Biochemist: The target is a Holliday junction resolvase from the TACK group: MNRQYARGRAYEYKALIKLREEGWLAQRSAASHSPIDIFAGKGAQTVLIQIKSGKARVKEADRQVLREWAQAFNAKAEIWHFQKRKAISVELVFP

The starting nanobody, numbered sequentially along its chain, is: DVQLVESGGGLVQPGGSLRLSCAASESIFSVNYMAWYRQGPGEQRELVAVIFRGGSTDYADSVKGRFTISRDNAKNMVYLLMSNLRPEDTAVYYCNRLSPGPWGQGTQVTVSS

Co-folded model of the target and the binder:
């Protein structure tokens, strides 16, 4: 298993833990090639989350896909950035 | 408009403590996240602590165990309690909502004997 791929999966689980601590019902997407790594809901709010690890930059085309999905779901879209030794950084993509 | 006013900085000896405050406009508490950043001399601004709306937190390793971020949603306030301060903590500290600007003026923390 590629170490970056395995680290990305570990970060998805860390994000789920954080969301559940915050009272969200949250689940990983099982679909390959999905732009959404995590779907979460709390009350009337829905958030769609893509997980990024390391210093990789997110392409604008990827942000546009997230916006389209968020619009379709009437949801917010976020990118959660994980880097070793750094705090979780959350980027609001939509609205 | 978003307004962010940082305060509580100052000159402190190594091992000392400071409590930073951030007064934020009401629109900030429509988002799930507040954070403290810092920018040292000649350095890029870095994220040091984040707090979620429900009170969950996360920290950079360099400050974990020494800094505590907290929020008071009723007062639209975010705080950073800094203890056991070291010279490398010297920086201008900024609060924000994990979005691109605008930024406040920040509050200077200087740790020196």
């Amino acid at each position: 298993m590629n170490r970056q791929y395995a680290r990305g999966r570990a970060y998805e689980y860390k994000a789920l833990i954080k969301l559940r601590e915050e009272g969200w019902l949250a689940q990983r997407s099982a679909a390959s090639h999905s732009p959404i790594d995590i779907f979460a809901g709390k009350g009337a709010q829905t958030v769609l989350i893509q997980i990024k690890s390391g210093k990789a930059r997110v392409k604008e085309a990827d942000r546009q896909v997230l916006r389209e999905w968020a619009q379709a779901f009437n949801a917010k879209a976020e990118i959660w950035h994980f880097q070793k030794r750094k705090a979780i950084s959350v980027e609001l993509v939509f609205p | 408009d978003v307004q962010l006013v940082e305060s509580g900085g100052g000159l402190v000896q190594p091992g000392g403590s400071l409590r930073l405050s951030c007064a934020a406009s009401e629109s900030i508490f429509s988002v799930n996240y507040m954070a403290w950043y810092r920018q040292g001399p000649g350095e890029q601004r870095e994220l040091v602590a984040v707090i979620f709306r429900g009170g969950s937190t996360d920290y950079a390793d360099s400050v974990k165990g020494r800094f505590t971020i907290s929020r008071d949603n009723a007062k639209n306030m975010v705080y950073l309690l800094m203890s056991n301060l070291r010279p490398e903590d010297t920086a201008v500290y900024y609060c924000n909502r994990l979005s691109p600007g605008p930024w406040g003026q920040g509050t200077q923390v200087t740790v020196s004997s």

Structural biologist: However plausible they seem, all the structures and binding effects here are computed, not measured.

Biochemist: Would R53Q+S56T+Y59K in the binder's CDR2 mature affinity?

Structural biologist: Yes, the predicted gain is large, and this becomes the parent sequence. T56 keeps serine's hydrogen bonds to target E22, adds one to K18 and rests against E21, all on one helix. Positions 53 and 59 only graze the target before and after. Threonine's extra methyl may help, though no change is isolated.

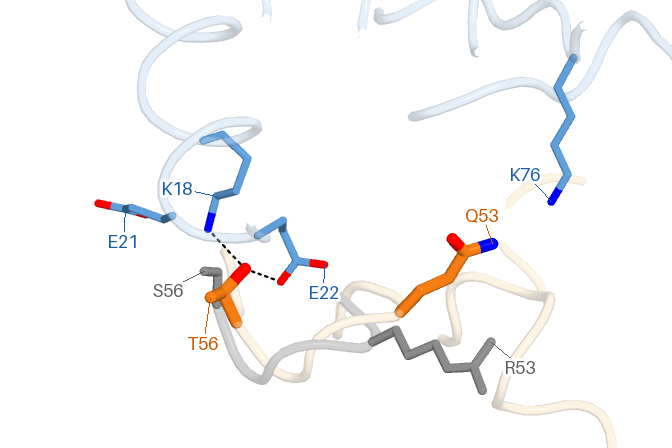
S56T and R53Q near target K18, E21, E22 and K76, with old side chains gray, new ones orange and target residues blue. Here and below, any dashes link polar atoms that lie close in one sampled model; the description keeps to bonds found in a majority of the models.

Biochemist: Is T56H+L98W worth synthesizing for tighter binding?

Structural biologist: No, it is predicted to bind far worse, with no reliable pose. T56 fitted against the target helix, and L98 in CDR3 against target strand residues S89 and V90. Either ring may be too bulky.

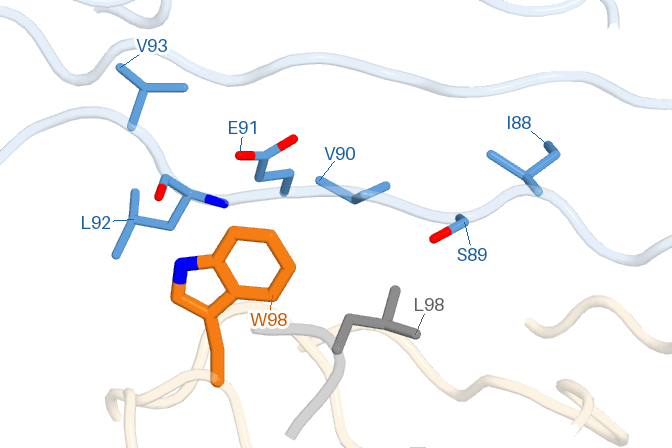
L98W, overlaid on the parent's pose, near target S89, V90 and E91.

Biochemist: Is Q53T+L98V an upgrade or a downgrade?

Structural biologist: A predicted upgrade, and the new parent sequence. Position 53 gains a backbone hydrogen bond to target E22. The smaller V98 gives up target S89 but holds V90, while neighboring S99 now meets target E91. Either change could be responsible.

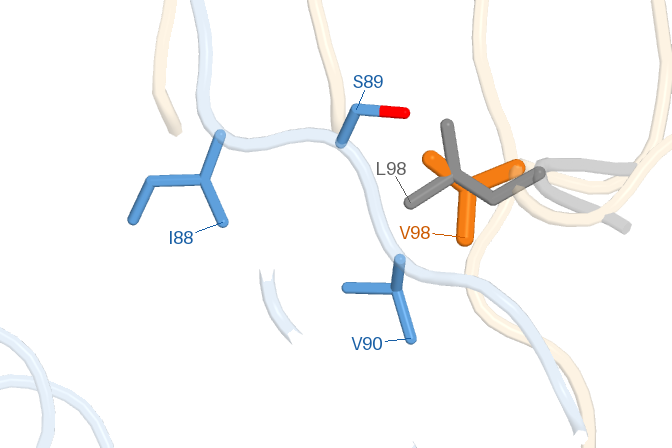
L98V beside target I88, S89 and V90.

Biochemist: What is the verdict on K59Y+S99E: tighter, looser or the same?

Structural biologist: Much looser, by prediction. E99 keeps serine's hydrogen bond to target L92's backbone but loses the packing on E91 and L92, perhaps repelled by the acidic E91. Y59 hardly reaches the target. Binder D58 gains a salt bridge to target K14, but T56 loses its bond to K18.

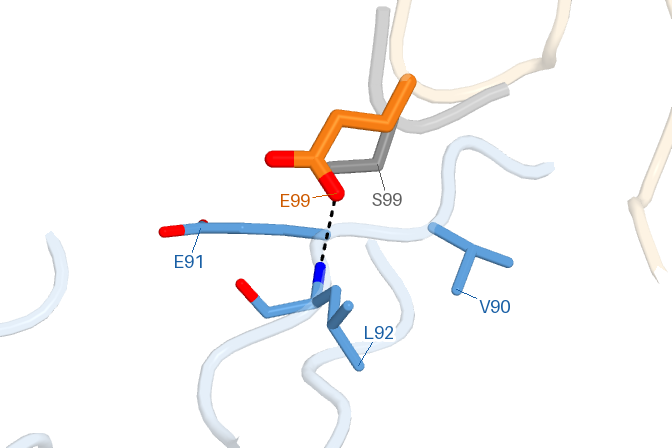
S99E beside target V90, E91 and L92.

Biochemist: Does Y33F+V50T+F52D damage binding?

Structural biologist: It does, severely, in the prediction, and no convincing complex forms. Y33 in CDR1 loses the hydroxyl that bonded to target E78. Aspartate replaces the F52 ring that lay against target K18, E22, W80 and I88, probably a poor trade. V50 made little contact.

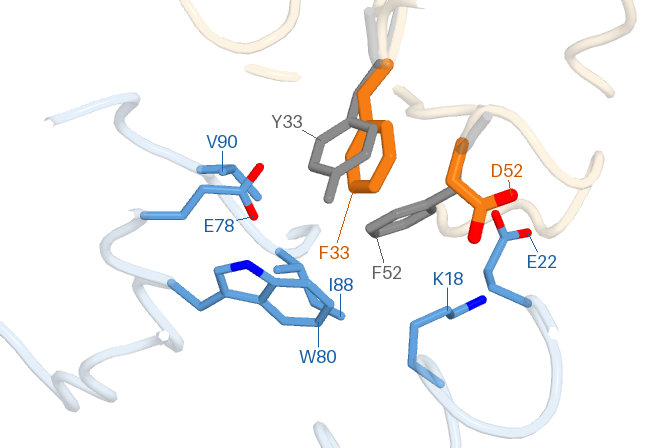
Y33F and F52D, overlaid on the parent's pose, near target E22, E78, W80 and I88.

Biochemist: Would G55A+T56L count as affinity-maturing?

Structural biologist: No, predicted affinity erodes sharply and the pose is uncertain. G55's backbone bonded to target E22, in a turn that may need glycine's flexibility. Leucine also lacks T56's hydrogen-bonding hydroxyl.

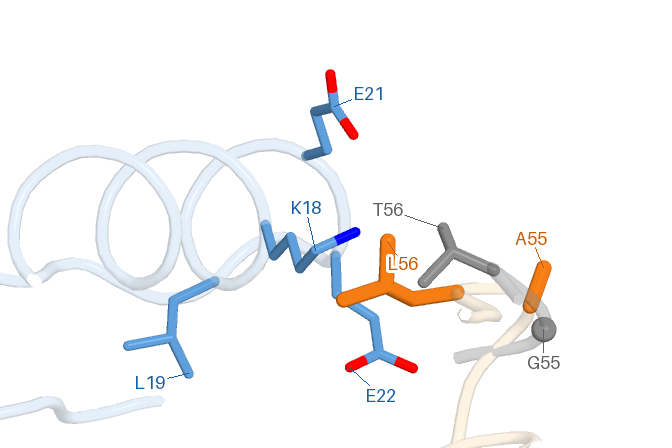
T56L and G55A near target K18, E21 and E22.

Biochemist: Should I make G54N+T56F if I want tighter binding?

Structural biologist: No, expect far weaker binding, with no dependable pose. G54 also bonded to target E22 through its backbone. Asparagine may crowd that turn, and phenylalanine puts a large nonpolar ring among charged target residues.

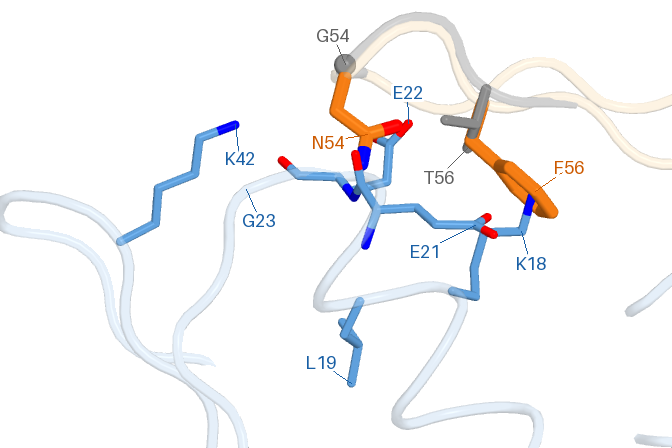
T56F and G54N, overlaid on the parent's pose, near target K18, E21 and E22.

Biochemist: Upgrade or downgrade for T53S+T56S+V98L?

Structural biologist: A large predicted downgrade. S53 keeps its backbone bond to target E22, and L98 still meets V90. S56 bonds to E22 but loses the target K18 bond and the packing on E21 and E22. That again suggests threonine's methyl matters, without isolating it.

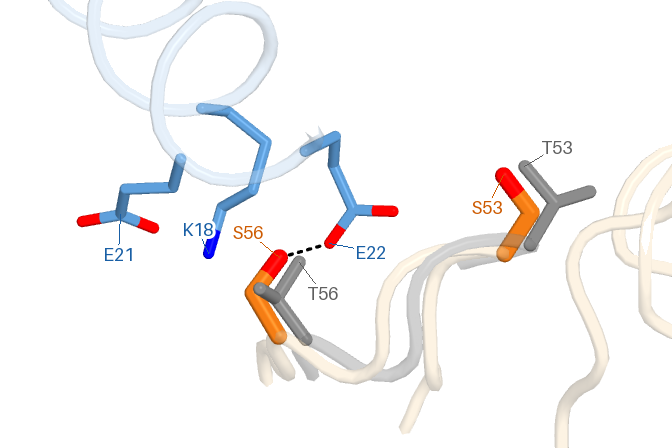
T56S and T53S beside target K18, E21 and E22.

Biochemist: Tighter, looser or the same with Y33I+G55E?

Structural biologist: Far looser, as modelled. I33 keeps target V90 but loses tyrosine's hydrogen bond to E78. E55 loses glycine's backbone bond and brings a like charge near target E22. Binder F52 picks up target V90, while S99 loses its E91 contact and L92 bond.

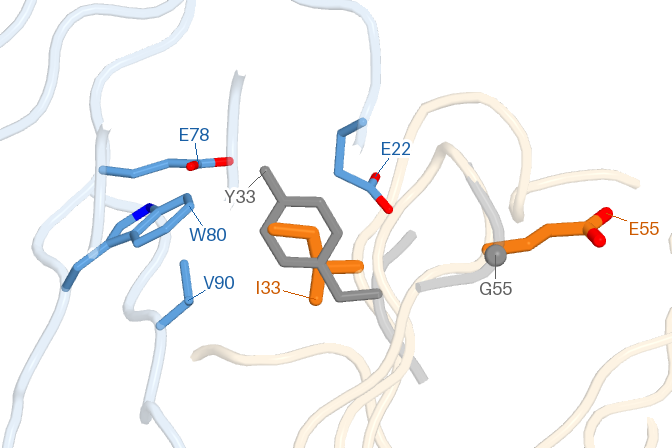
Y33I and G55E near target E22, E78, W80 and V90.

Biochemist: Does Y33E+G54V hurt binding?

Structural biologist: Yes, predicted binding suffers badly, and no pose is trustworthy. Glutamate would likely repel target E78, tyrosine's former partner, and branched valine may distort the turn that holds E22.

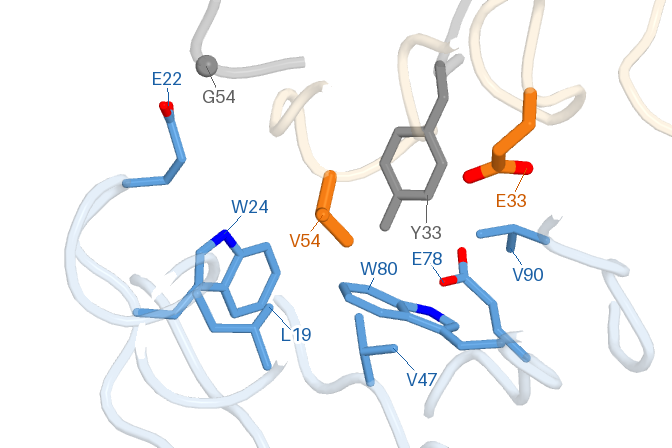
Y33E and G54V near target E22, E78, W80 and V90.

Biochemist: Would T53V+S99H mature affinity?

Structural biologist: No, predicted affinity falls. Valine resembles threonine in shape but lacks its hydroxyl, and the backbone bond to target E22 disappears. H99 still touches target L92 but loses serine's hydrogen bond there and its contact with E91. Small polar residues may suit both sites better.

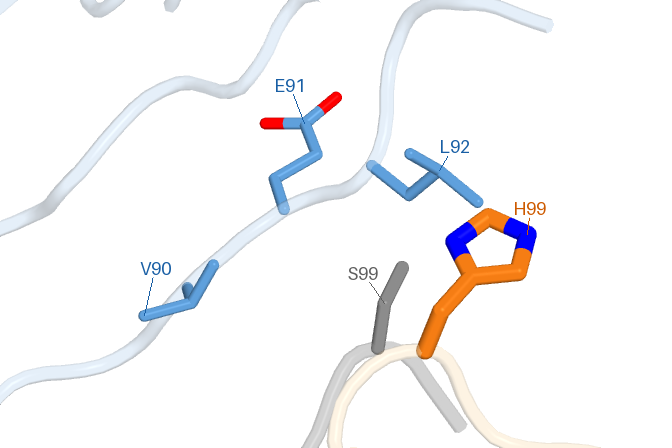
S99H beside target V90, E91 and L92.

Biochemist: Is G54Q+D58V worth making?

Structural biologist: No, it is predicted to bind much worse, without a settled pose. D58 in CDR2 hydrogen-bonded to the backbone of target loop residue I88, which valine's side chain cannot do. Glutamine may also disturb G54's hold on E22.

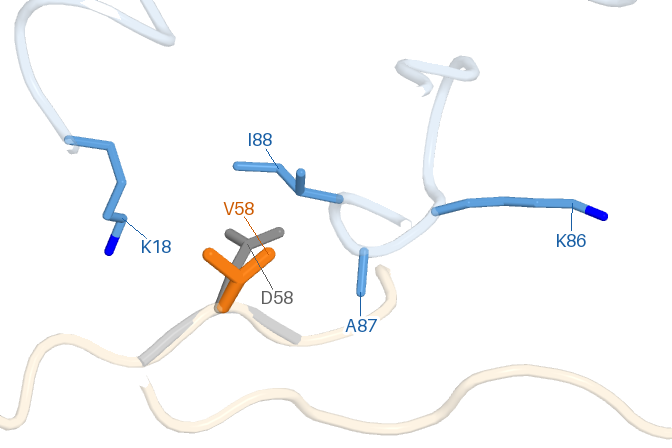
D58V, overlaid on the parent's pose, near target K86, A87 and I88.

Biochemist: Is Y33H+T57A an upgrade or a downgrade?

Structural biologist: An upgrade in the prediction, so it becomes the parent sequence. Histidine keeps tyrosine's hydrogen bond to target E78 and contact with V90, though it no longer packs against E78. A57 keeps the backbone bond to target K18, which needs no particular side chain. Binder V31 gains a backbone bond to target K76, perhaps because the smaller ring lets CDR1 approach, though either change could contribute.

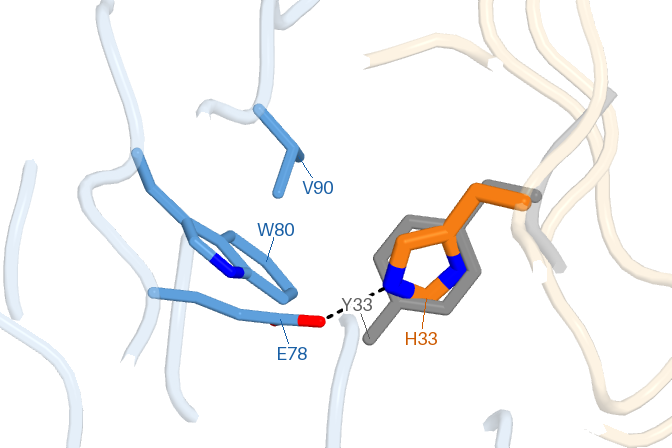
Y33H beside target E78, W80 and V90.

Biochemist: Your verdict on T53I+G54D+G55R?

Structural biologist: Much looser by prediction, with no credible placement. All three original residues bonded to target E22 through their backbones, and larger side chains probably disrupt that cradle.

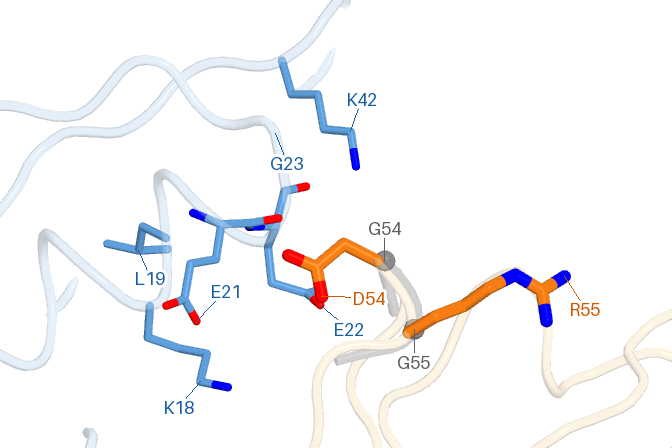
G54D and G55R, overlaid on the parent's pose, near target K18, E21 and E22.

Biochemist: Does G55R+K59R damage binding?

Structural biologist: It does, heavily, in the model, which finds no firm pose. K59 only brushed target K86 and A87, and arginine keeps its charge. Losing G55 is the likelier cause, even with a positive charge offered to target E22.

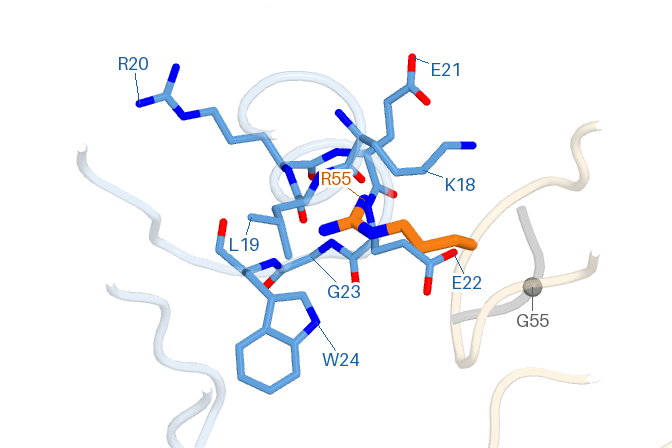
G55R, overlaid on the parent's pose, near target E21, E22 and G23.

Biochemist: Is G55P+D58E affinity-maturing?

Structural biologist: No, predicted affinity drops steeply and the pose is unresolved. Proline has no backbone NH to offer target E22, and the longer glutamate may overshoot aspartate's bond to I88.

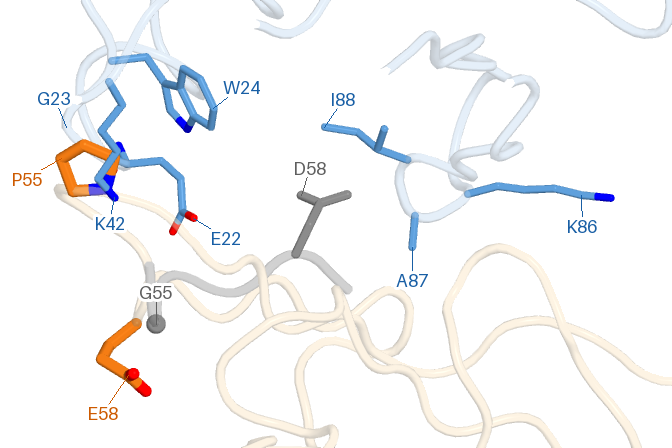
D58E and G55P, overlaid on the parent's pose, near target E22, A87 and I88.

Biochemist: Would T53S+G55Q be worth synthesizing?

Structural biologist: No, expect much weaker binding, with no clear pose. Both original residues bonded to target E22. Serine at 53 preserved that bond in an earlier mutant, so suspicion falls on replacing G55.

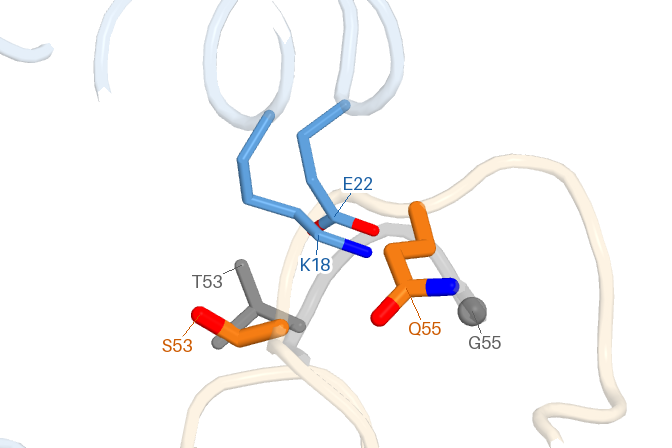
T53S and G55Q, overlaid on the parent's pose, near target K18 and E22.

Biochemist: Which design comes out best?

Structural biologist: The one carrying Y33H+R53T+S56T+T57A+Y59K+L98V, which has a confidently modelled interface and is predicted to bind far better than the start: DVQLVESGGGLVQPGGSLRLSCAASESIFSVNHMAWYRQGPGEQRELVAVIFTGGTADKADSVKGRFTISRDNAKNMVYLLMSNLRPEDTAVYYCNRVSPGPWGQGTQVTVSS

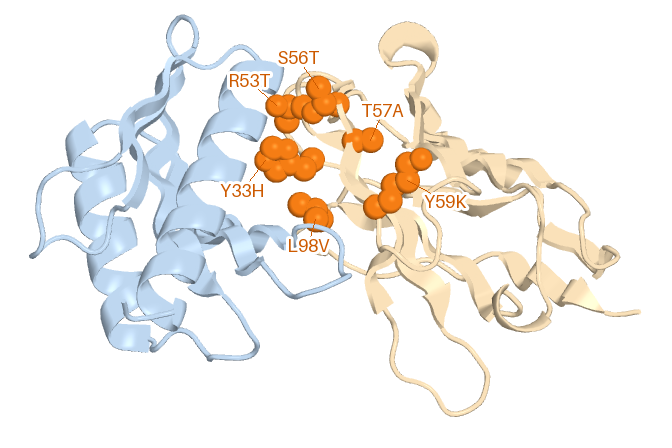
The final complex, with the target pale blue, the binder pale orange and side chains that differ from the start as orange spheres.

Biochemist: What does this target want from a binder?

Structural biologist: The predictions favor a compact CDR2 turn gripping the target helix at K18 and E22, largely through backbone hydrogen bonds. That means threonine at 53 and 56 and glycine at 54 and 55, while alanine suffices at 57. Beside it, aromatic F52 covers target W80 and I88, and short, acidic D58 bonds to I88's backbone.

On the target's strands, they favor a hydrogen-bonding ring at 33 for E78, a small hydrophobic residue at 98 for V90, and a small polar one at 99 for E91 and L92. Framework L47 and D61, never varied, contact target A87 and S89, and R85, respectively.

They disfavor replacing either glycine, adding bulk at 56 or 98, and placing acids near target E22, E78 or E91. Since every mutant combines changes, each of these preferences remains an inference.